User: The target is an archaeal ACT domain-containing protein: MCGMETLTVIAPDKIGLLLEVTTVLGKEKINIESISLEVVGNKAIIRLILEKGAVKKAKSLLEKAGFQVVASDTLVIKLNDKPGELAKVAKILAESKVSIESVHVIDKQNGKTLDAIKVDDAKKAEKLLREYL

The starting design is a 71-residue minibinder: GLTMRFEASNREELRERLREMRREVREAMRERGSSSLVDEAFALAEAMEAVPMPFTLSDDGSYRITIRFRN

Co-folded model of the target and the binder:
């Protein structure tokens, strides 16, 4: 609502992860509005909501620290590893005129898949696919 | 699946609620053999006085915790 921006990091599930992320950004005085940590198997997905205008700097800092930062046009979603689950996502996006540019599987574990979905309107897609994030 | 949320009206209530939730989450996760990232997330929330803080544990052992910073 206040022009806040989302940044997604993928990392191994290991002790010290949150401390390192918050330290990297805190040293440069970047305000973090929220952190969502999701652990699936041995992967951690960290979704940061940052103050307006901070995403480019935060991305650069985290990449320099060695973190994998997801591109701004790409969503990381979790699906059940069942036929038709991706088609449900595609239908939701198509009904709202959001185009999928590419999809690839990041990981498959425990009956779930983590998928990277590149779209032409990431902010709209994020709102439409909230239950999958 | 298990989802836990709370509300708090002041700083002292917030700290009490966070500690209660931390104990409940630890108990719920005891059988998983989960990572220490949950403990790290709660320590961060307490230090930053975060409210609210939903926690979700799925039947497959995956989990999510959200920390919202007020200041």
């Amino acid at each position: 609502m206040c022009g806040m921006e989302t940044l997604t990091v993928i990392a191994p599930d290991k002790i010290g992860l949150l401390l390192e992320v918050t330290t990297v950004l805190g040293k440069e005085k970047i305000n973090i509005e929220s952190i969502s940590l999701e652990v699936v198997g041995n992967k951690a997905i960290i979704r940061l909501i940052l103050e307006k205008g901070a995403v480019k700097k935060a991305k650069s800092l985290l990449e320099k620290a060695g973190f994998q930062v997801v591109a701004s046009d790409t969503l990381v979603i979790k699906l059940n590893d069942k036929p038709g689950e991706l088609a449900k996502v595609a239908k939701i996006l198509a009904e709202s005129k959001v185009s999928i540019e590419s999809v690839h599987v990041i990981d498959k574990q425990n009956g779930k898949t983590l998928d990277a979905i590149k779209v032409d309107d990431a902010k709209k897609a994020e709102k439409l696919l909230r239950e999958y994030l | 699946g298990l989802t836990m949320r709370f509300e708090a009206s002041n700083r002292e209530e917030l700290r009490e609620r966070l500690r209660e939730m931390r104990r409940e989450v630890r108990e719920a996760m005891r059988e998983r053999g989960s990572s220490s990232l949950v403990d790290e997330a709660f320590a961060l929330a307490e230090a930053m006085e975060a409210v609210p803080m939903p926690f979700t544990l799925s039947d497959d052992g995956s989990y999510r915790i959200t920390i919202r910073f007020r200041n």

Where do they meet?

Expert: The binder's third strand pairs with the target strand running from Glu33 to Val39, while its second helix lies against target Asp13 to Leu19. All structures and binding effects here are computed and would need experimental confirmation.

User: What happens with binder edits Leu44Asn, Tyr63Thr and Arg64Phe?

Expert: Leu44 grazes target Thr22 and Ile35, Tyr63 pairs with and packs against target Val39, and Arg64 forms a salt bridge with target Glu38. The mutant ranks far lower, with no reliable placement. Losing both the salt bridge and nonpolar packing may be responsible.

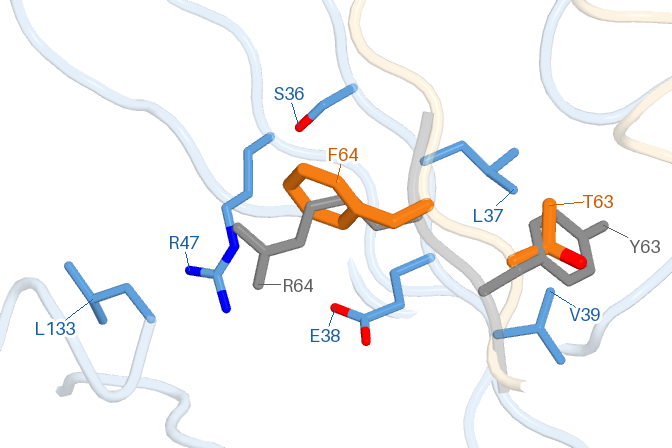
Arg64Phe and Tyr63Thr near target Glu38 and Val39, with old side chains gray, new ones orange and target residues blue. Dashes in these pictures mark polar contacts in a single prediction; a bond that most other predictions lack is treated as absent in the text.

User: What about Leu44Met, Asp60Ser and Phe69Tyr?

Expert: Besides Leu44's light contacts, Asp60 brushes target Asn110 and Lys112, and Phe69 rests on target Ile32, Ser34 and Ile35. The predicted loss is large, and the pose becomes uncertain. Tyrosine's hydroxyl may suit that mostly nonpolar patch poorly.

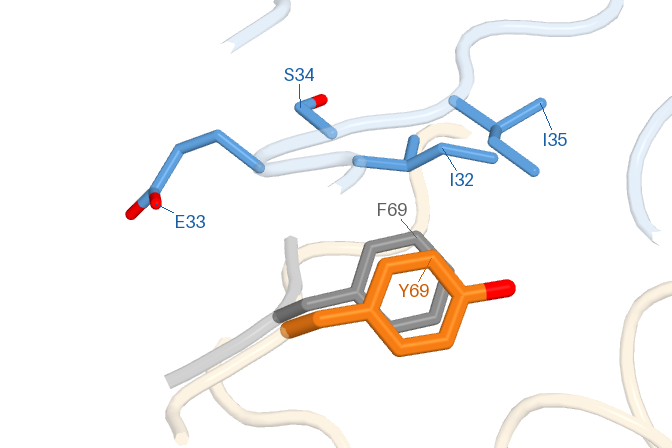
Phe69Tyr beside target Ile32 to Ile35.

User: And Arg32Phe, Glu49Asp and Thr66Val?

Expert: Only Thr66 has a steady contact, a hydrogen bond to target Ser36. Computed binding goes up, making this the current lead. Val66 packs against that serine instead. Valine favors strands and may steady the pairing, though the other edits could contribute.

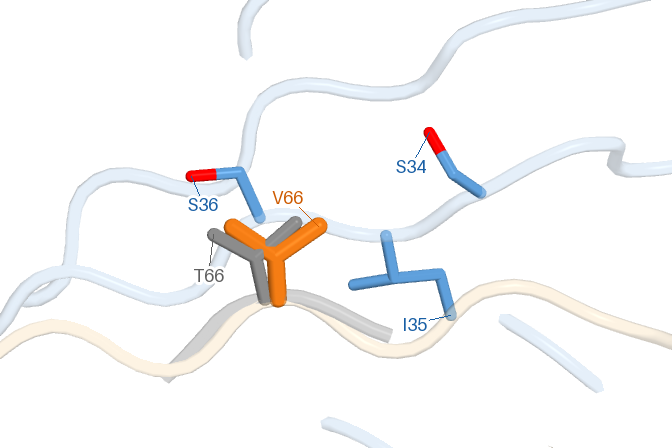
Thr66Val near target Ser34, Ile35 and Ser36.

User: How do Glu40Arg, Leu44Asp and Ser62Val fare?

Expert: Glu40 hydrogen-bonds to the backbone of target Gly16 and Leu19, Leu44 sits on target Thr22, and Ser62 on target Val40. This mutant is far less likely to bind, by the model, and has no trustworthy pose. Backbone NH groups at a helix's start welcome a carboxylate, which arginine probably cannot replace.

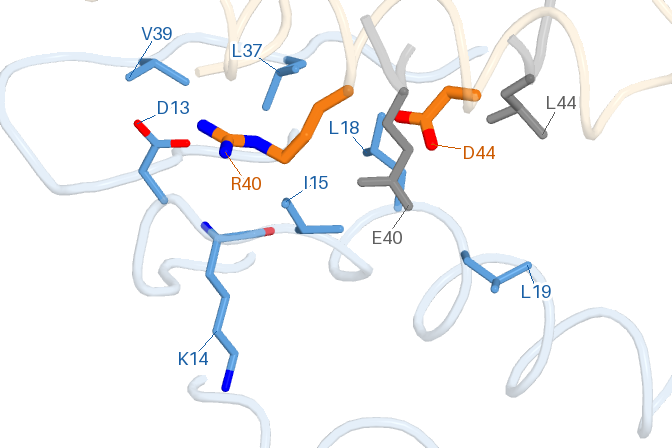
Glu40Arg and Leu44Asp, overlaid on the current lead's pose, near target Ile15, Leu18 and Leu19.

User: What do Ile67Phe and Arg68Gln do?

Expert: Ile67 pairs with target Ile35 through the backbone, and Arg68 skims target Glu33 and Ser34. Predicted affinity decreases. Those contacts persist, so they leave the drop unexplained.

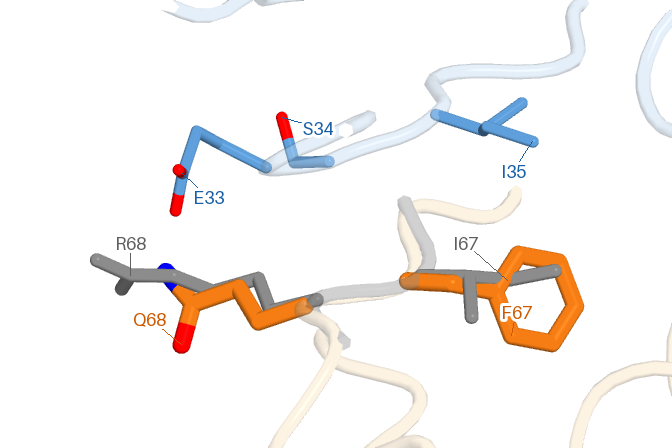
Ile67Phe and Arg68Gln opposite target Glu33, Ser34 and Ile35.

User: How about Glu40Tyr with Tyr63Asp?

Expert: Glu40 caps the target helix, and Tyr63 covers target Val39. Computed binding goes down sharply, leaving no dependable pose. Removing the capping carboxylate and putting a charge beside a valine could both hurt.

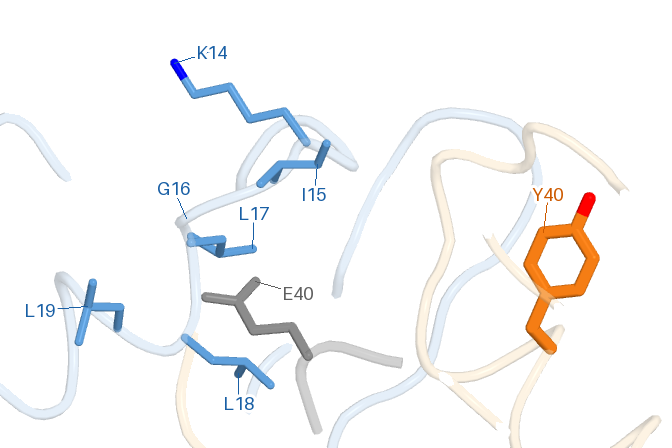
Glu40Tyr, overlaid on the current lead's pose, near target Gly16 to Leu19.

User: And Leu37Ile, Tyr63Phe and Ile67Asn?

Expert: Binder Leu37 nestles against target Asp13, Leu17, Leu18 and Leu37, while Tyr63 and Ile67 pair with the target strand. The mutant ranks much lower and cannot be placed with confidence. Asparagine, polar and poor in strands, is one suspect.

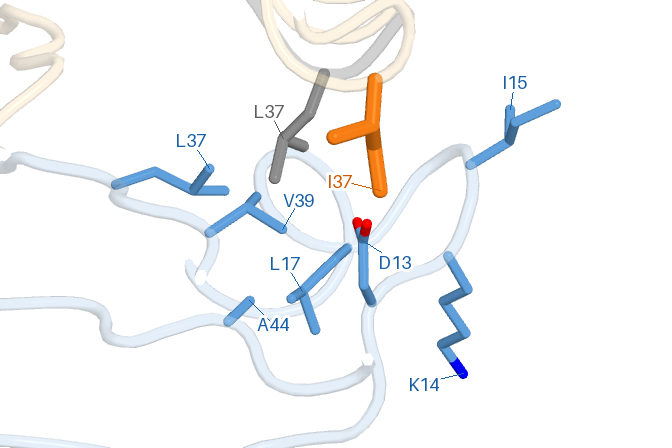
Leu37Ile among target Asp13, Leu17 and Leu37.

User: What comes of Arg64Trp and Phe69Trp?

Expert: Arg64 lies against target Glu38 and hydrogen-bonds to target Leu133's backbone, and Phe69 covers the target Ile32 patch. The result is a large predicted loss with no settled pose. The bulky rings may not fit, and arginine's charge is gone.

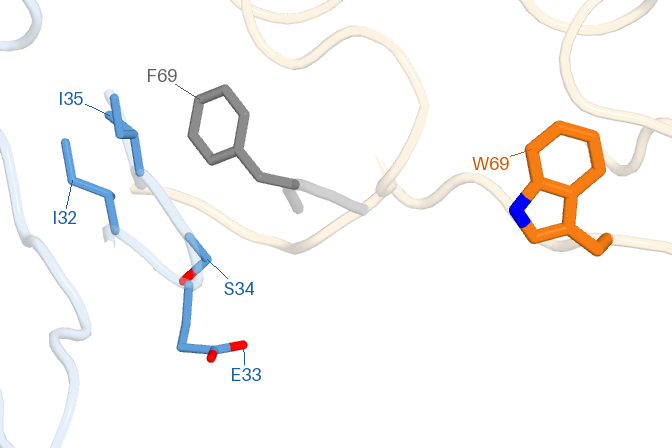
Phe69Trp, overlaid on the current lead's pose, beside target Ile32 to Ile35.

User: What about Glu31Pro and Ser36Pro?

Expert: Glu31 has no lasting target contact, and binder Ser36 touches target Ile15. Predicted affinity increases, and this becomes the current lead. Pro36 reaches target Lys14 as well as Ile15. Proline may stiffen the start of its helix, although Pro31 could also matter.

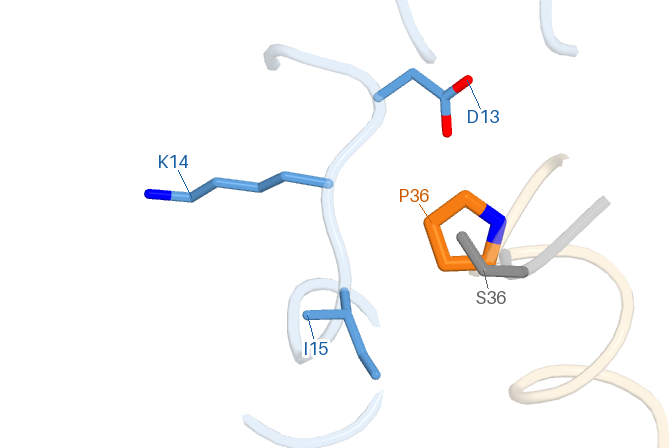
Ser36Pro against target Asp13, Lys14 and Ile15.

User: How do Ala41Leu, Val66Leu and Phe69Met compare?

Expert: Ala41 just reaches target Leu18 and Leu37, Val66 contacts target Ser36, and Phe69 covers the target Ile32 patch. The mutant ranks far lower. Leu41 packs against both leucines and Leu66 keeps its contact, but Met69 loses target Ser34, and binder Asn71 loses a hydrogen bond to target Asn31. A flexible chain may substitute poorly for the flat ring.

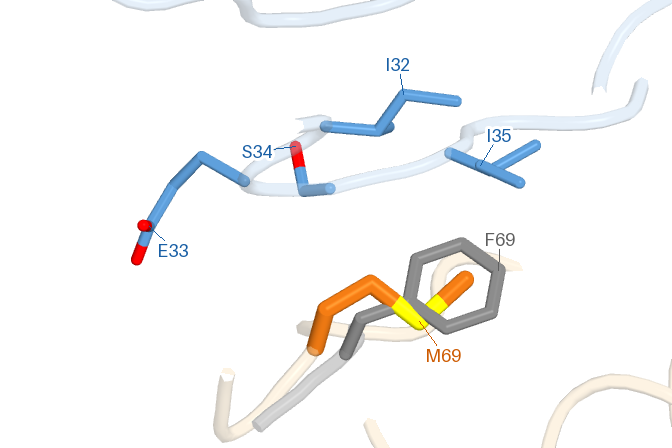
Phe69Met beside target Ile32 to Ile35.

User: And Ala41Met with Arg68Lys?

Expert: Ala41 makes those same faint contacts, while Arg68 now forms a salt bridge with target Glu33. Computed binding goes down. Met41 packs against target Leu18, Ile35 and Leu37, but the salt bridge and Asn71's hydrogen bond disappear. Crowding at 41 or those lost bonds could explain it.

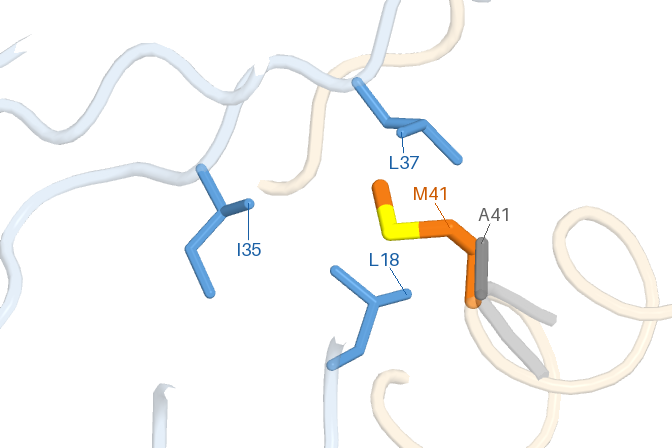
Ala41Met facing target Leu18, Ile35 and Leu37.

User: What happens with Leu37Gly and Asp49Gly?

Expert: Binder Leu37 packs against target Asp13, Lys14, Leu17 and Leu37, whereas Asp49 has no steady contact. By the model, this mutant is less likely to bind. Gly37 trades that packing for a backbone hydrogen bond to target Asp13, and Asn71's bond is lost. Either glycine might loosen the binder.

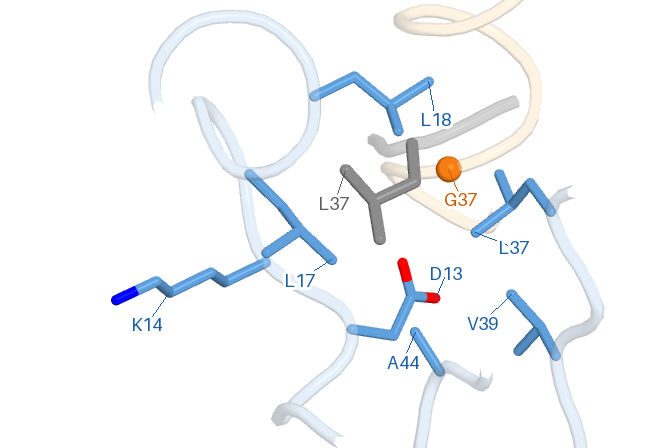
Leu37Gly near target Asp13, Lys14, Leu17 and Leu37.

User: What about Thr3Arg, Ala43Asp and Pro52Glu?

Expert: None of the old residues touches the target consistently. The mutant ranks higher and becomes the current lead. The new residues make no steady contacts either, and Asn71's bond is lost here too, so the contacts don't explain the gain.

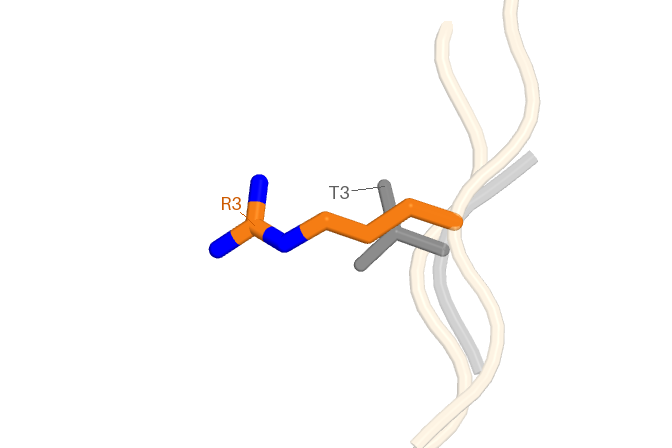
Thr3Arg, with no target residue close enough to draw.

User: And Tyr63Leu, Ile67Met and Phe69His?

Expert: These residues pair with target Val39, Ile35 and Glu33 respectively, and both rings also pack against the target. Predicted affinity decreases steeply. The backbone bonds survive and Met67 gains packing on target Ile35, but positions 62, 63 and 69 lose theirs. Strand pairing alone appears insufficient.

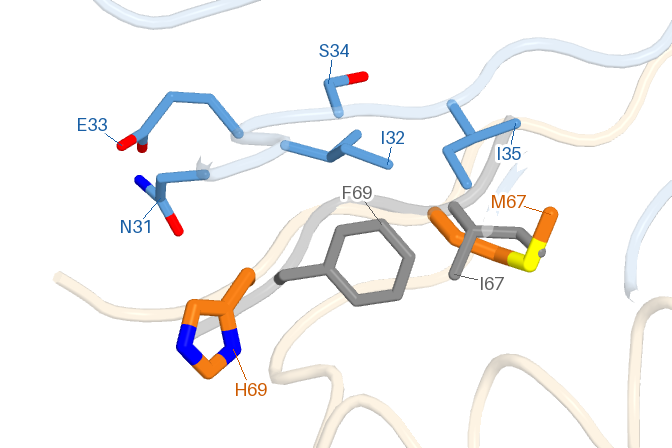
Phe69His and Ile67Met along target Asn31 to Ile35.

User: What does Glu16Arg with Leu37Gly do?

Expert: Glu16 has no steady contact, and binder Leu37 still sits against target Asp13, Lys14, Leu17 and Leu37. Computed binding is about unchanged, so the current lead stays. Gly37 makes only faint contacts, but binder Ile65 now packs on target Leu37 and Glu40 bonds to target Leu17's backbone, perhaps compensating. The earlier glycine mutant's loss may therefore reflect Asp49Gly or its different background.

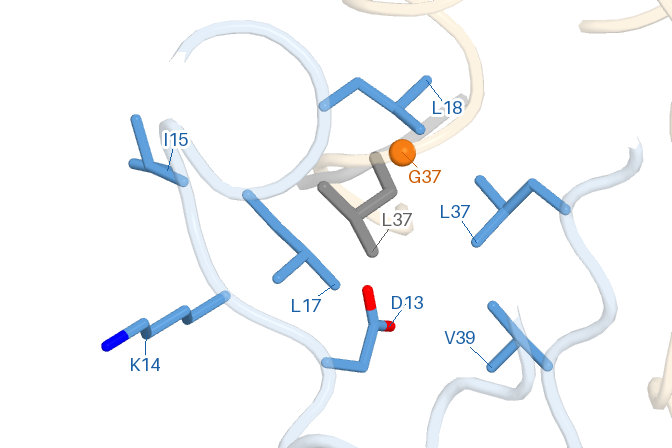
Leu37Gly near target Asp13, Leu18 and Leu37.

User: How about Met4Leu, Pro36Ser and Val66Thr?

Expert: Met4 has no lasting contact, Pro36 lies on target Asp13 to Ile15, and Val66 on target Ser36. The mutant ranks about level, and the current lead is kept. Binder Ser36 retains only target Ile15, while Thr66 regains its hydrogen bond. Neither Pro36 nor Val66 seems essential, which cautions against crediting them with the earlier gains.

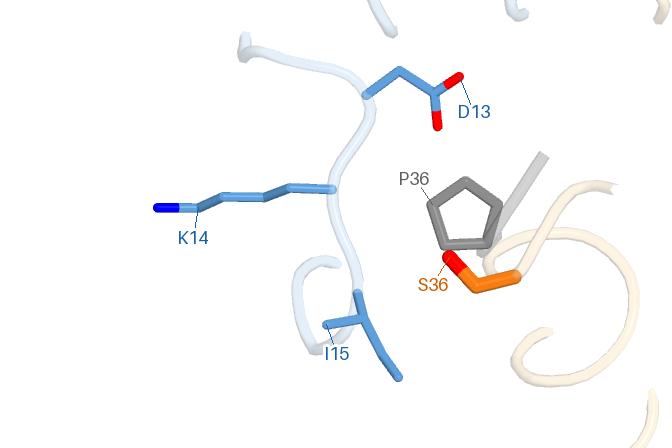
Pro36Ser beside target Asp13, Lys14 and Ile15.

User: Which design is best overall?

Expert: It is the one carrying Thr3Arg, Glu31Pro, Arg32Phe, Ser36Pro, Ala43Asp, Glu49Asp, Pro52Glu and Thr66Val. It ranks far higher than the start, with a confidently predicted interface: GLRMRFEASNREELRERLREMRREVREAMRPFGSSPLVDEAFDLAEAMDAVEMPFTLSDDGSYRIVIRFRN

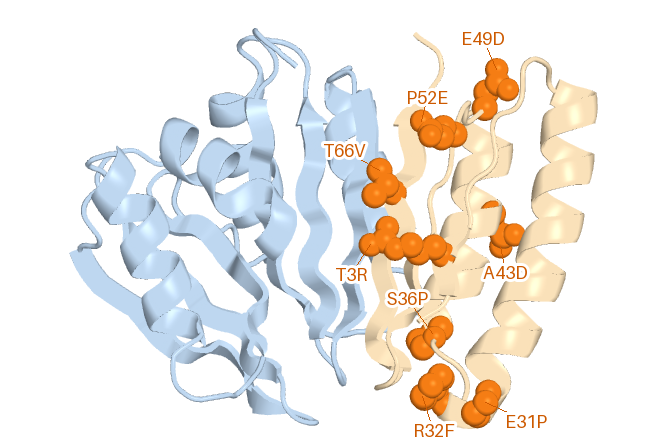
The final complex, with the target pale blue, the binder pale orange and side chains that differ from the start as orange spheres.

User: So what does this target want from a binder?

Expert: The predictions favor a strand whose positions 63, 65, 67 and 69 pair with the backbone of target Val39, Leu37, Ile35 and Glu33. They favor Tyr63 over target Val39, Phe69 on the target's Ile32 patch, isoleucine at 67 and arginine at 64 beside target Glu38. On the binder's helix, they favor Glu40's carboxylate against the backbone of target Gly16 to Leu19, leucine at 44 near target Leu18 and Thr22, and a small alanine at 41.

There is apparent latitude in proline or serine at 36, valine or threonine at 66 and, in one setting, glycine for leucine at 37. The predictions argue against replacing Glu40, Leu44, Tyr63 or Phe69, putting aromatic rings at 64, or enlarging 41. Every mutant combines edits, so these preferences are inferred from patterns rather than from isolated changes.